# Tuning a nanobody against a bacterial N-acetyltransferase

The target, a RimJ/RimL family N-acetyltransferase from Parvibacter caecicola: MSSVDERAVALVPCTAEDFEAYYAIRCGKPDIYWMGYTSAPDKDAIRGIFMERLGTVDLAQEGSRKIYMLKAGESTAGWLMLSNLSDGVEVGISLAEDWLGRGLGTEAIRLIKPHAVELGKVVYAQIRDDNVASQRIFLKNGFERTDSYVVKDYPVAGEVKFRRYEYR

The starting nanobody: EVQLVESGGGLVQPGGSLRLSCAASGFTFNQFYMSWVRQAPGKGLEWVSYIGNRTGYANYADSVKGRFTISRDNSKNTLYLQMNSLRAEDTASYYCARDDDFDFNFDVWGQGTLVTVSS

Here is the predicted structure of the unmutated complex.
Amino acid sequence: MSSVDERAVALVPCTAEDFEAYYAIRCGKPDIYWMGYTSAPDKDAIRGIFMERLGTVDLAQEGSRKIYMLKAGESTAGWLMLSNLSDGVEVGISLAEDWLGRGLGTEAIRLIKPHAVELGKVVYAQIRDDNVASQRIFLKNGFERTDSYVVKDYPVAGEVKFRRYEYR
Amino acid sequence: EVQLVESGGGLVQPGGSLRLSCAASGFTFNQFYMSWVRQAPGKGLEWVSYIGNRTGYANYADSVKGRFTISRDNSKNTLYLQMNSLRAEDTASYYCARDDDFDFNFDVWGQGTLVTVSS
């Protein structure tokens, strides 16, 4: 592996000061493409949602969501989210375009997994069938591919399969 | 099965009001942000409003601020949109949509209800 061990990464519960970095990632090509959108989301609307998911959120309450920033030194390499839902704890990850392909996704999931597991429910991710990189990140962290999936019909991407991966 | 069903659309004169409803089933409604999205004839999708699941925090597109009010009743699994001071440019199919945890990434859609604002 050519790059992962050359940079320390830290997973940090987000603060309000992280919004600009978070929004920049939401506007990047990787986020737009994997989420099936055609344009950047409305900034004020996204800020409102972001401010409800800060690191001070108590994830133990069902229905809660919390954003973590993935820091590589002074840079923001990505963000992750835990959602405490009735069917389990969902993990989401988004890396900034410049940080793709460096093994940081695998390390990010390793770092967030204890926070998800402590909630006492099945931990899962829903991953597009064509997102092989994301699939490998979760498999390396001990998630298992299941037979469950959904098909979503996005405006530009069309029909997209999302496969459920679970960690017991 | 996961389902969203909109109702309350119709023909209304400019300056009039309508109240849209969206009945949700097949999922735990109170755990999701919900949005209204509209599509005017021959145009693309336009986000209108969202409402949060815990605090009821709401936000609106600039084009509807001050005229539209989103609300929800978690005990009835129902989302609402109160539309006041309607204008011809509000003519559209209005869709109820569920957030899939990535903000404005709507993974469940209703079939829509048509609102026509015409004199």
């Amino acid at each position: 592996m050519s790059s992962v061990d050359e940079r320390a990464v830290a997973l940090v519960p987000c603060t309000a000061e992280d919004f600009e970095a978070y929004y920049a990632i939401r506007c990047g090509k990787p986020d737009i493409y994997w989420m099936g959108y055609t344009s950047a989301p409305d900034k004020d609307a996204i800020r409102g949602i972001f401010m409800e998911r800060l690191g001070t959120v108590d994830l133990a309450q069902e229905g809660s969501r919390k954003i973590y920033m993935l820091k590589a030194g002074e840079s923001t390499a990505g963000w992750l989210m835990l959602s405490n839902l009735s069917d389990g704890v969902e993990v989401g990850i988004s890396l900034a375009e410049d940080w793709l392909g460096r093994g940081l996704g695998t390390e990010a999931i390793r770092l967030i997994k204890p926070h998800a597991v402590e909630l006492g429910k099945v931990v899962y991710a829903q991953i597009r069938d064509d997102n092989v990189a994301s699939q490998r990140i979760f498999l390396k962290n001990g998630f298992e591919r299941t037979d469950s999936y959904v098909v979503k019909d996005y405006p530009v991407a069309g029909e997209v399969k999302f496969r459920r991966y679970e960690y017991r | 099965e996961v389902q969203l069903v909109e109702s309350g659309g119709g023909l209304v004169q400019p300056g009039g009001s309508l109240r849209l409803s969206c009945a949700a089933s097949g999922f735990t409604f109170n755990q999701f942000y919900m949005s209204w999205v509209r599509q005017a004839p021959g145009k693309g999708l336009e986000w209108v409003s969202y409402i949060g699941n815990r605090t009821g925090y709401a936000n609106y597109a600039d084009s509807v601020k001050g005229r539209f009010t989103i609300s929800r009743d978690n005990s009835k699994n129902t989302l609402y949109l109160q539309m006041n001071s309607l204008r011809a440019e509000d003519t559209a199919s209005y869709y109820c949509a569920r957030d899939d945890d990535f903000d404005f990434n709507f993974d469940v859609w209703g079939q829509g209800t048509l609102v026509t604002v015409s004199s």

The site combined a helical face, including the target's R26, M35, A45, I46, I49, E52 and R53, with strands and loops carrying G63, R65, S86, E90 and K152. The nanobody's CDR1 lay near S86, CDR2 stretched from G63 to the helical face, and CDR3 spanned R26 to K152. Residues are numbered sequentially along each chain, without an antibody numbering scheme, and all mutations are in the nanobody.

Every structure and effect here is a prediction, with no binding measurements behind it. Each design was built on, and compared with, the current lead.

## 1. F32L, Y50D, G52S and F106I

This set was computed to be strongly unfavorable, leaving the starting sequence as the current lead. The variant had no reliable pose, so its contacts could not be read. F32, G52 and F106 had only grazed the target, whereas Y50 in CDR2 had packed against the target's A45 and I49 and hydrogen-bonded to their backbones. Putting a charge there is a plausible cause, though it was not isolated.

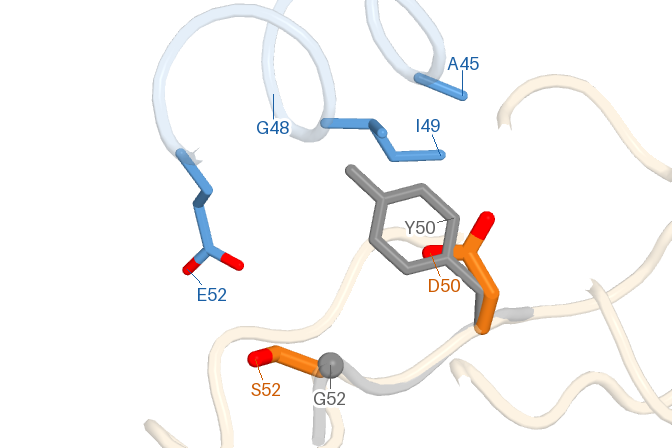
Y50D and G52S laid onto the earlier pose near the target's A45, G48, I49 and E52, with old side chains gray, new ones orange and target residues blue. Dashes in these pictures mark polar contacts in a single prediction; the text counts only contacts that most of the models share.

## 2. D103S

D103S, in CDR3, was computed to be strongly favorable and became the current lead. The aspartate had formed salt bridges with the target's R26 and R53, hydrogen-bonded to Y22 and packed against I46 and I49. Serine kept only the backbone hydrogen bond to R26. The contacts alone do not explain the gain, but burying a carboxylate beside two isoleucines may have cost more than the salt bridges repaid.

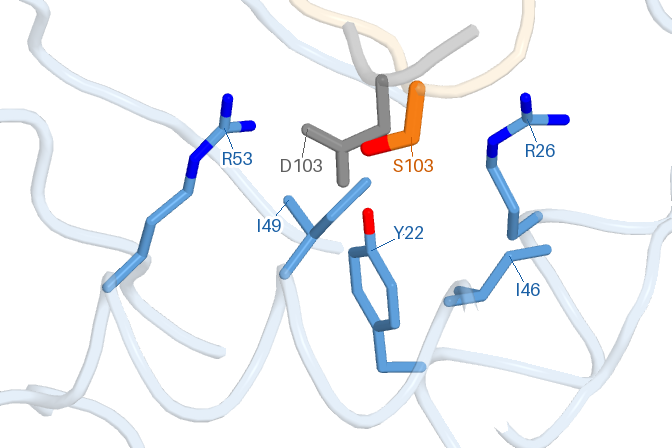
D103S with the target's Y22, R26, I46, I49 and R53.

## 3. Q31E, Y33A, F104L and F106I

Together these were computed to be unfavorable and were dropped. In CDR1, E31 added a hydrogen bond to the target's S86 but brought negative charge close to E62, while A33 lost the tyrosine's packing on I49. In CDR3, L104 let go of the target's Y37, and I106 no longer packed on M35. Repulsion and lost packing could both have contributed.

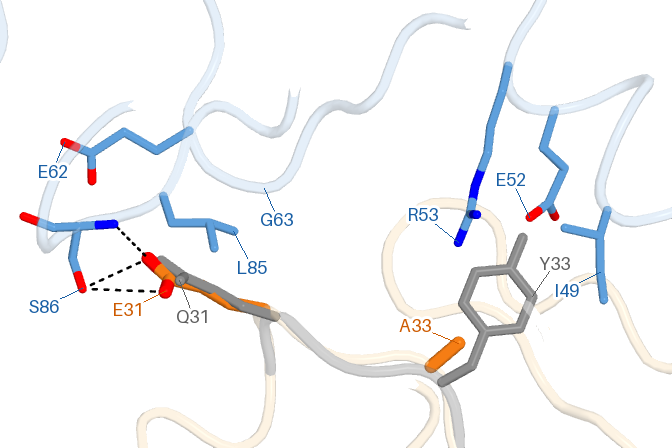
Q31E and Y33A near the target's I49, E52, E62 and S86.

## 4. R54L, D101H, S103T and F104L

The combination was computed to be favorable, and all four mutations entered the current lead. In CDR2, L54 traded a hydrogen bond to the target's Q61 for packing along Q61, G63 and S64. In CDR3, D101 had paired with the target's R65 but sat near the like-charged E90; histidine gave up the salt bridge and hydrogen-bonded to E90.

T103 added packing on the target's I46 and I49 and a hydrogen bond to R53, while L104 stayed against A45 and I46. Relieving repulsion at E90 may have helped, but no single mutation can take the credit.

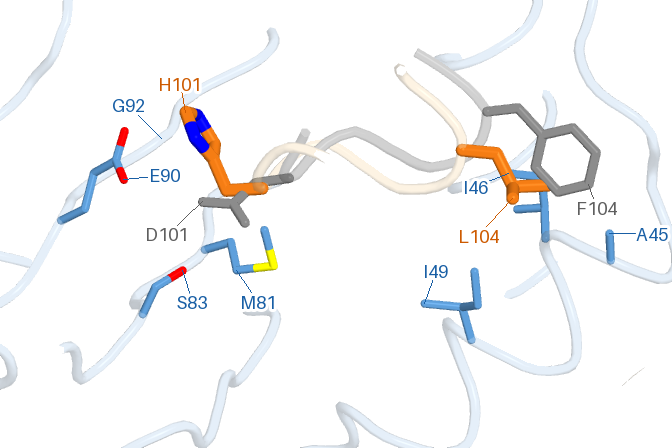
D101H and F104L near the target's A45, I46, I49, M81 and E90.

## 5. N53Q

Lengthening this CDR2 side chain was computed to be strongly unfavorable, so N53 stayed. Glutamine preserved the hydrogen bond to the backbone of the target's G63, but the neighboring L54 lost its packing on Q61, G63 and S64. The extra methylene probably pushed the loop away.

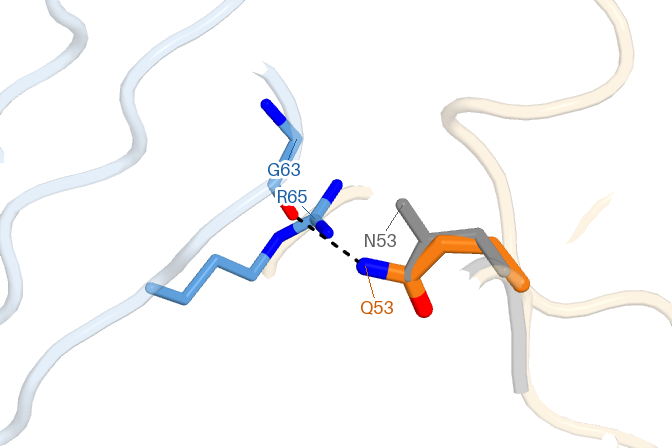
N53Q beside the target's G63 and R65.

## 6. T55H, F102V, L104Y and F106L

These four were computed to be highly unfavorable and were not kept. F102 in CDR3 had packed against the target's M35, W79 and G92, with a backbone hydrogen bond to R26; valine made only glancing contact. Y104 and L106 both lost backbone hydrogen bonds to the target's Y37, and H55 lost threonine's bond to E52. The pattern suggests a loosened CDR3, without singling out a cause.

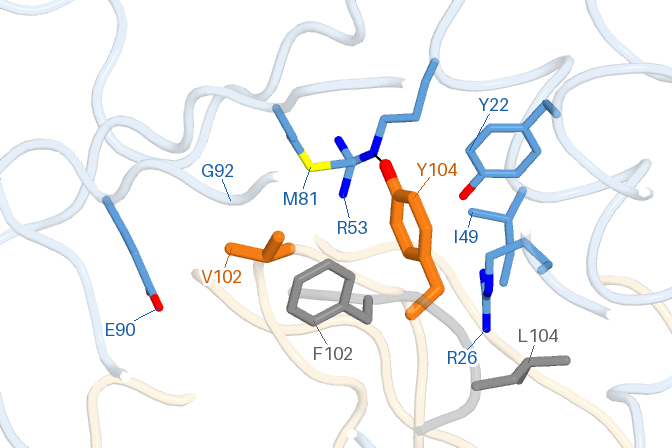
F102V and L104Y near the target's Y22, R26, I49, M81 and G92.

## 7. Q31Y

A tyrosine at this CDR1 position was computed to be strongly unfavorable, and the current lead stood. It retained glutamine's hydrogen bonds to the target's E62 and R65 and added packing on G63, but lost the bond to the S86 backbone. That bond may matter, or the ring may fit poorly, although the contact changes were modest for so large an effect.

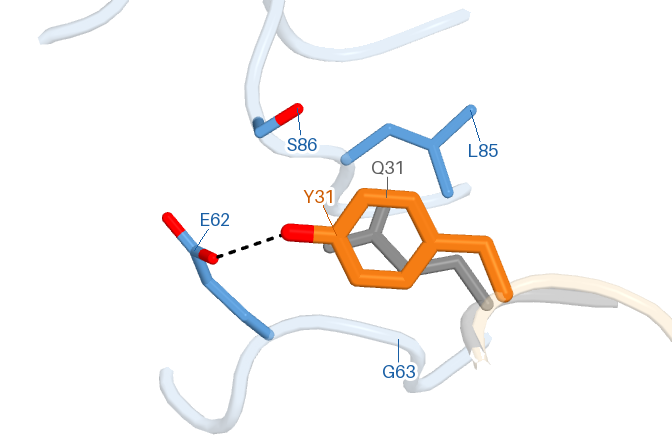
Q31Y among the target's E62, G63, L85 and S86.

## 8. L54I

This swap was computed to be roughly neutral, and leucine was retained. Isoleucine packed on the same target residues, Q61, G63 and S64, suggesting that either branched shape suited the patch.

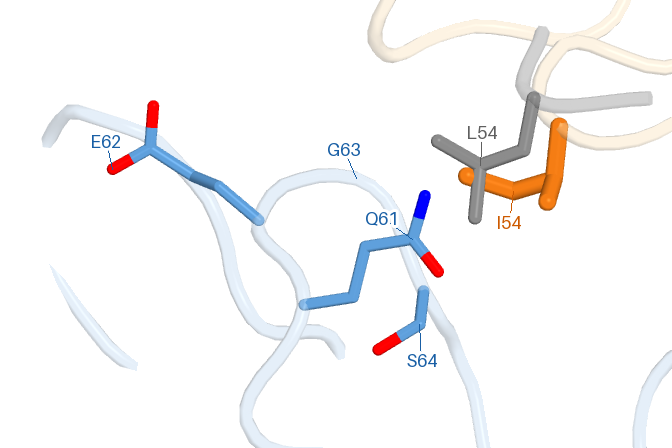
L54I against the target's Q61, E62, G63 and S64.

## 9. Y57Q

Y57Q, in CDR2, was computed to be favorable and joined the current lead. Tyrosine had packed on the target's G48 and E52, and glutamine touched only E52. No new contact accounted for the gain, though a flexible polar side chain may suit the neighboring glutamate better than a ring.

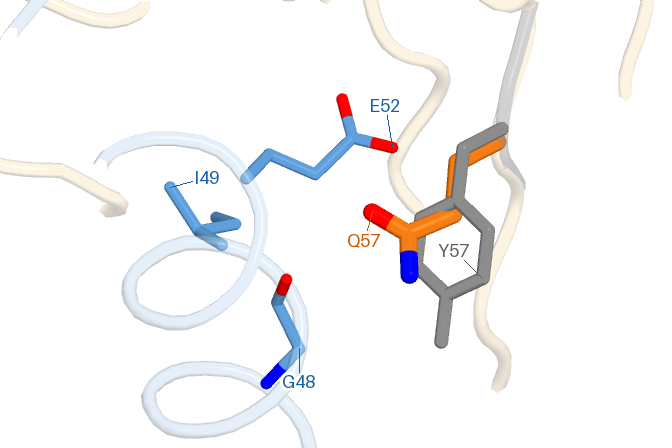
Y57Q near the target's G48, I49 and E52.

## 10. L54P

Proline here was computed to be strongly unfavorable and was discarded. It still touched the target's Q61 and G63 but lost S64. Nearby, the nanobody's N53 lost its hydrogen bond to G63, and Q31 its bond to E62. Since isoleucine was tolerated, proline's constrained backbone probably distorted the loop.

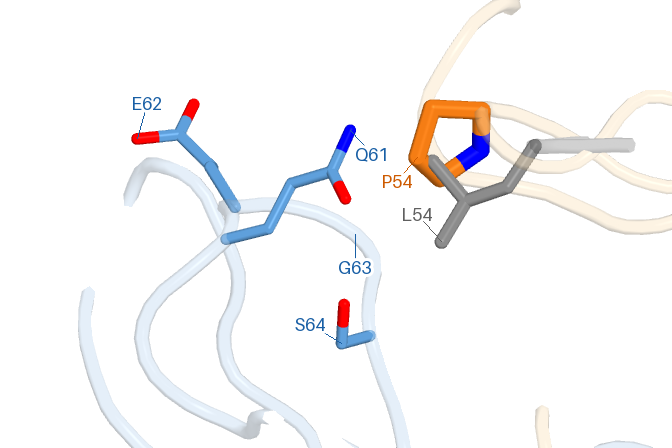
L54P against the target's Q61, E62, G63 and S64.

## 11. T103R

The effect of T103R was computed to be large and unfavorable, so threonine remained. Arginine lost the hydrogen bonds to the target's R26 and R53 and the packing on I46 and I49, merely brushing R26. A long, positive side chain was likely a poor match for a tight space flanked by two arginines.

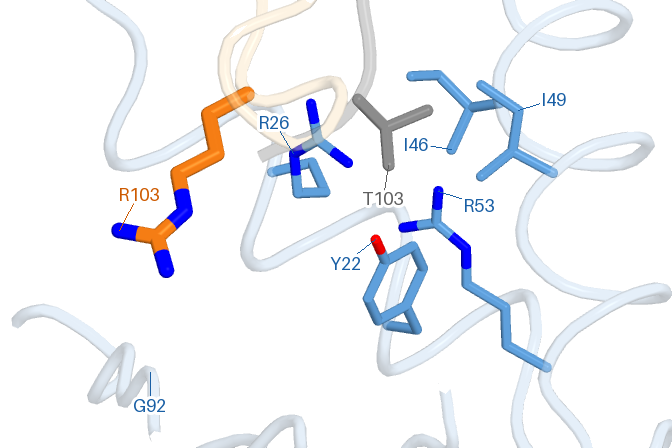
T103R with the target's Y22, R26, I46, I49 and R53.

## 12. Y33I, L54I, L104Y and D107E

This group was computed to be unfavorable and left the current lead unchanged. I33 lost a hydrogen bond to the target's E52, and I54 touched only G63. Y104 left the target's A45, I46 and I49 for P41, losing the backbone bond to Y37. E107 gained a salt bridge with the target's K152 but gave up a backbone bond to D153. L54I had been neutral alone, which points toward the other three.

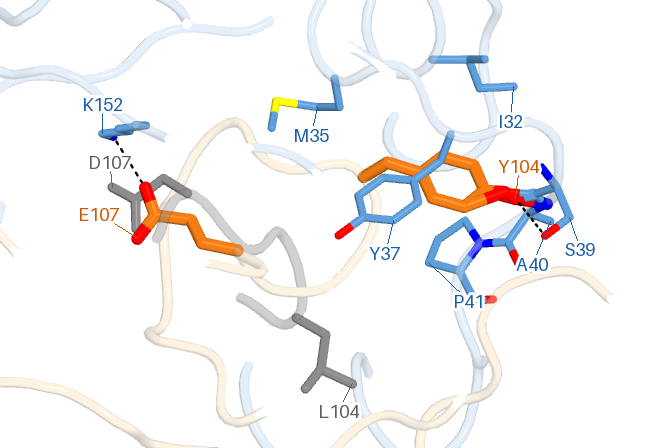
L104Y and D107E, with the old binder laid onto the new pose, near the target's M35, Y37, P41 and K152.

## 13. N59G, T103R, L104F and N105K

Computed to be unfavorable, this set was also left behind. R103 and F104 lost their hold on the target's I46 and I49, packing instead on M35 and Y37 respectively. K105 lost asparagine's contacts with the target's M35 and Y154, while position 59 had little contact to lose. T103R, already costly alone, plausibly contributed to the rearrangement of CDR3.

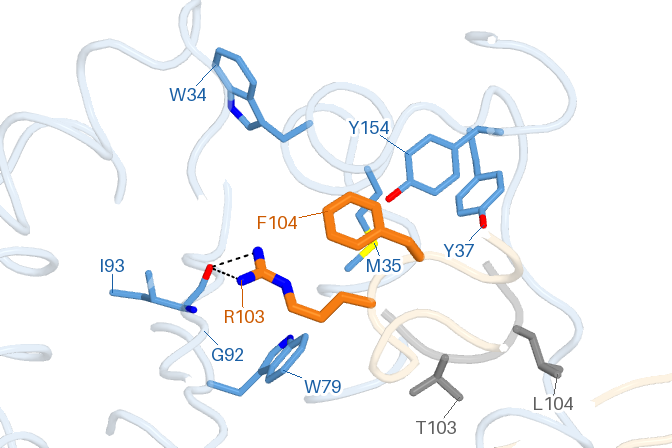
L104F and T103R, with the old binder laid onto the new pose, near the target's W34, M35, Y37 and W79.

## 14. T55H

On its own, T55H was computed to make little difference, and threonine stayed. Histidine replaced a hydrogen bond to the target's E52 with a faint contact. That bond appeared dispensable, suggesting that the other mutations drove the loss in design 6.

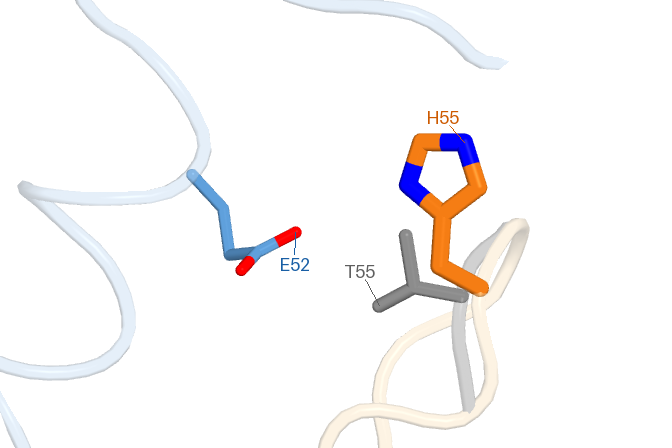
T55H beside the target's E52.

## 15. Y50K

Lysine at position 50 was computed to be unfavorable and was not adopted. It kept the packing on the target's I49 but lost A45. In CDR3, F102 lost its backbone bond to the target's R26, and T103 slipped off I46 and I49. The tyrosine ring may both cover this nonpolar patch and help seat CDR3.

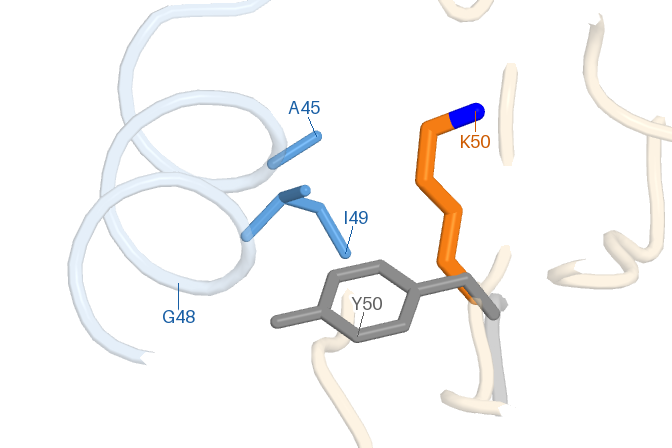
Y50K over the target's A45, G48 and I49.

## 16. D107N

Removing this CDR3 charge was computed to be unfavorable, so aspartate was kept. Asparagine still packed on the target's K152 but lost the packing on Y154 and the backbone bond to D153. The nanobody's T103 and L104 also lost contact with I46. A negative charge near K152 may help position the loop.

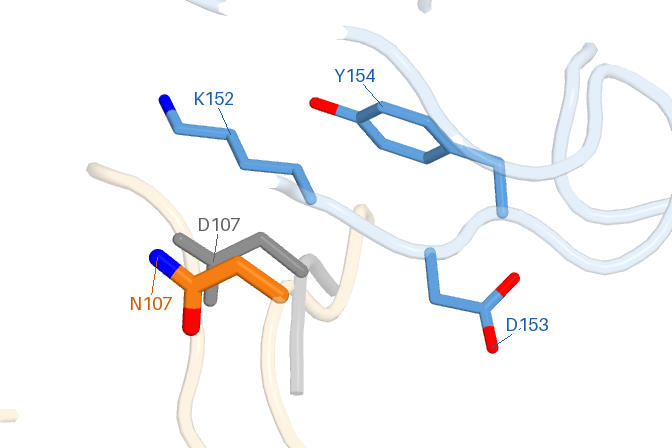
D107N with the target's K152, D153 and Y154.

## 17. T103S

The return to serine was computed to be favorable and gave a new current lead. S103 kept the backbone bond to the target's R26 and the packing on I46 and I49, losing only the bond to R53. Elsewhere, Q57 gained a hydrogen bond to the target's E52, and F106 packed on M35. The smaller side chain may have let the loops settle, which suggests that design 4 gained despite its threonine.

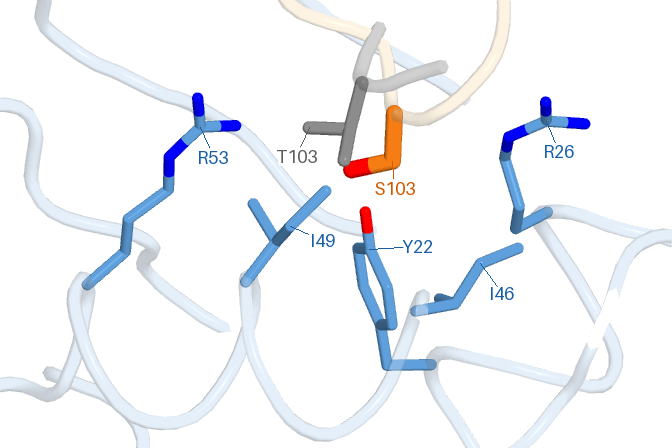
T103S with the target's Y22, R26, I46, I49 and R53.

## What the target wants

Design 17 was the best overall: EVQLVESGGGLVQPGGSLRLSCAASGFTFNQFYMSWVRQAPGKGLEWVSYIGNLTGQANYADSVKGRFTISRDNSKNTLYLQMNSLRAEDTASYYCARDDHFSLNFDVWGQGTLVTVSS

It differed from the start by R54L, Y57Q, D101H, D103S and F104L, a combination computed to be strongly favorable, with a confidently predicted interface.

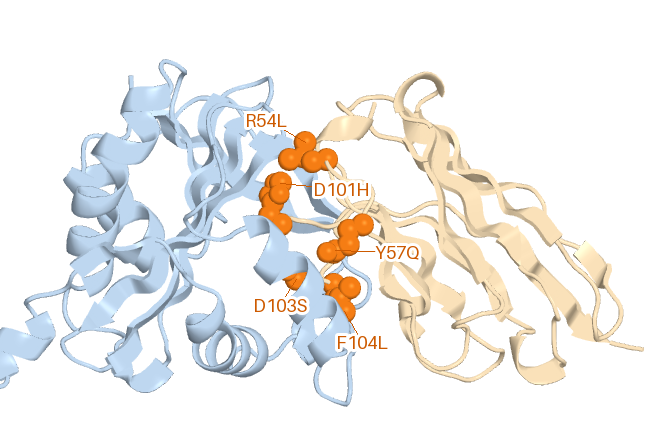
The final complex, with the target pale blue, the nanobody pale orange and side chains that differ from the start as orange spheres.

In CDR3, the predictions favored a small, uncharged residue at 103, among the target's R26, I46, I49 and R53. Serine beat both aspartate and threonine, and arginine was strongly disfavored. They also favored D107 over asparagine beside the target's K152. H101 near the target's E90, F102 on W79 and L104 on I46 completed this contact, although those positions were only varied in groups.

In CDR1 and CDR2, the predictions favored Q31 by the target's S86, Y50 over A45 and I49, the short N53 at G63, and Q57 beside E52. Position 54 accepted leucine or isoleucine, and position 55 threonine or histidine.

The changes to avoid, on these predictions, were extra bulk at 31 or 53, proline at 54, and charge at 50 or 103. Salt bridges alone were a poor guide: one of the largest computed gains came from giving them up.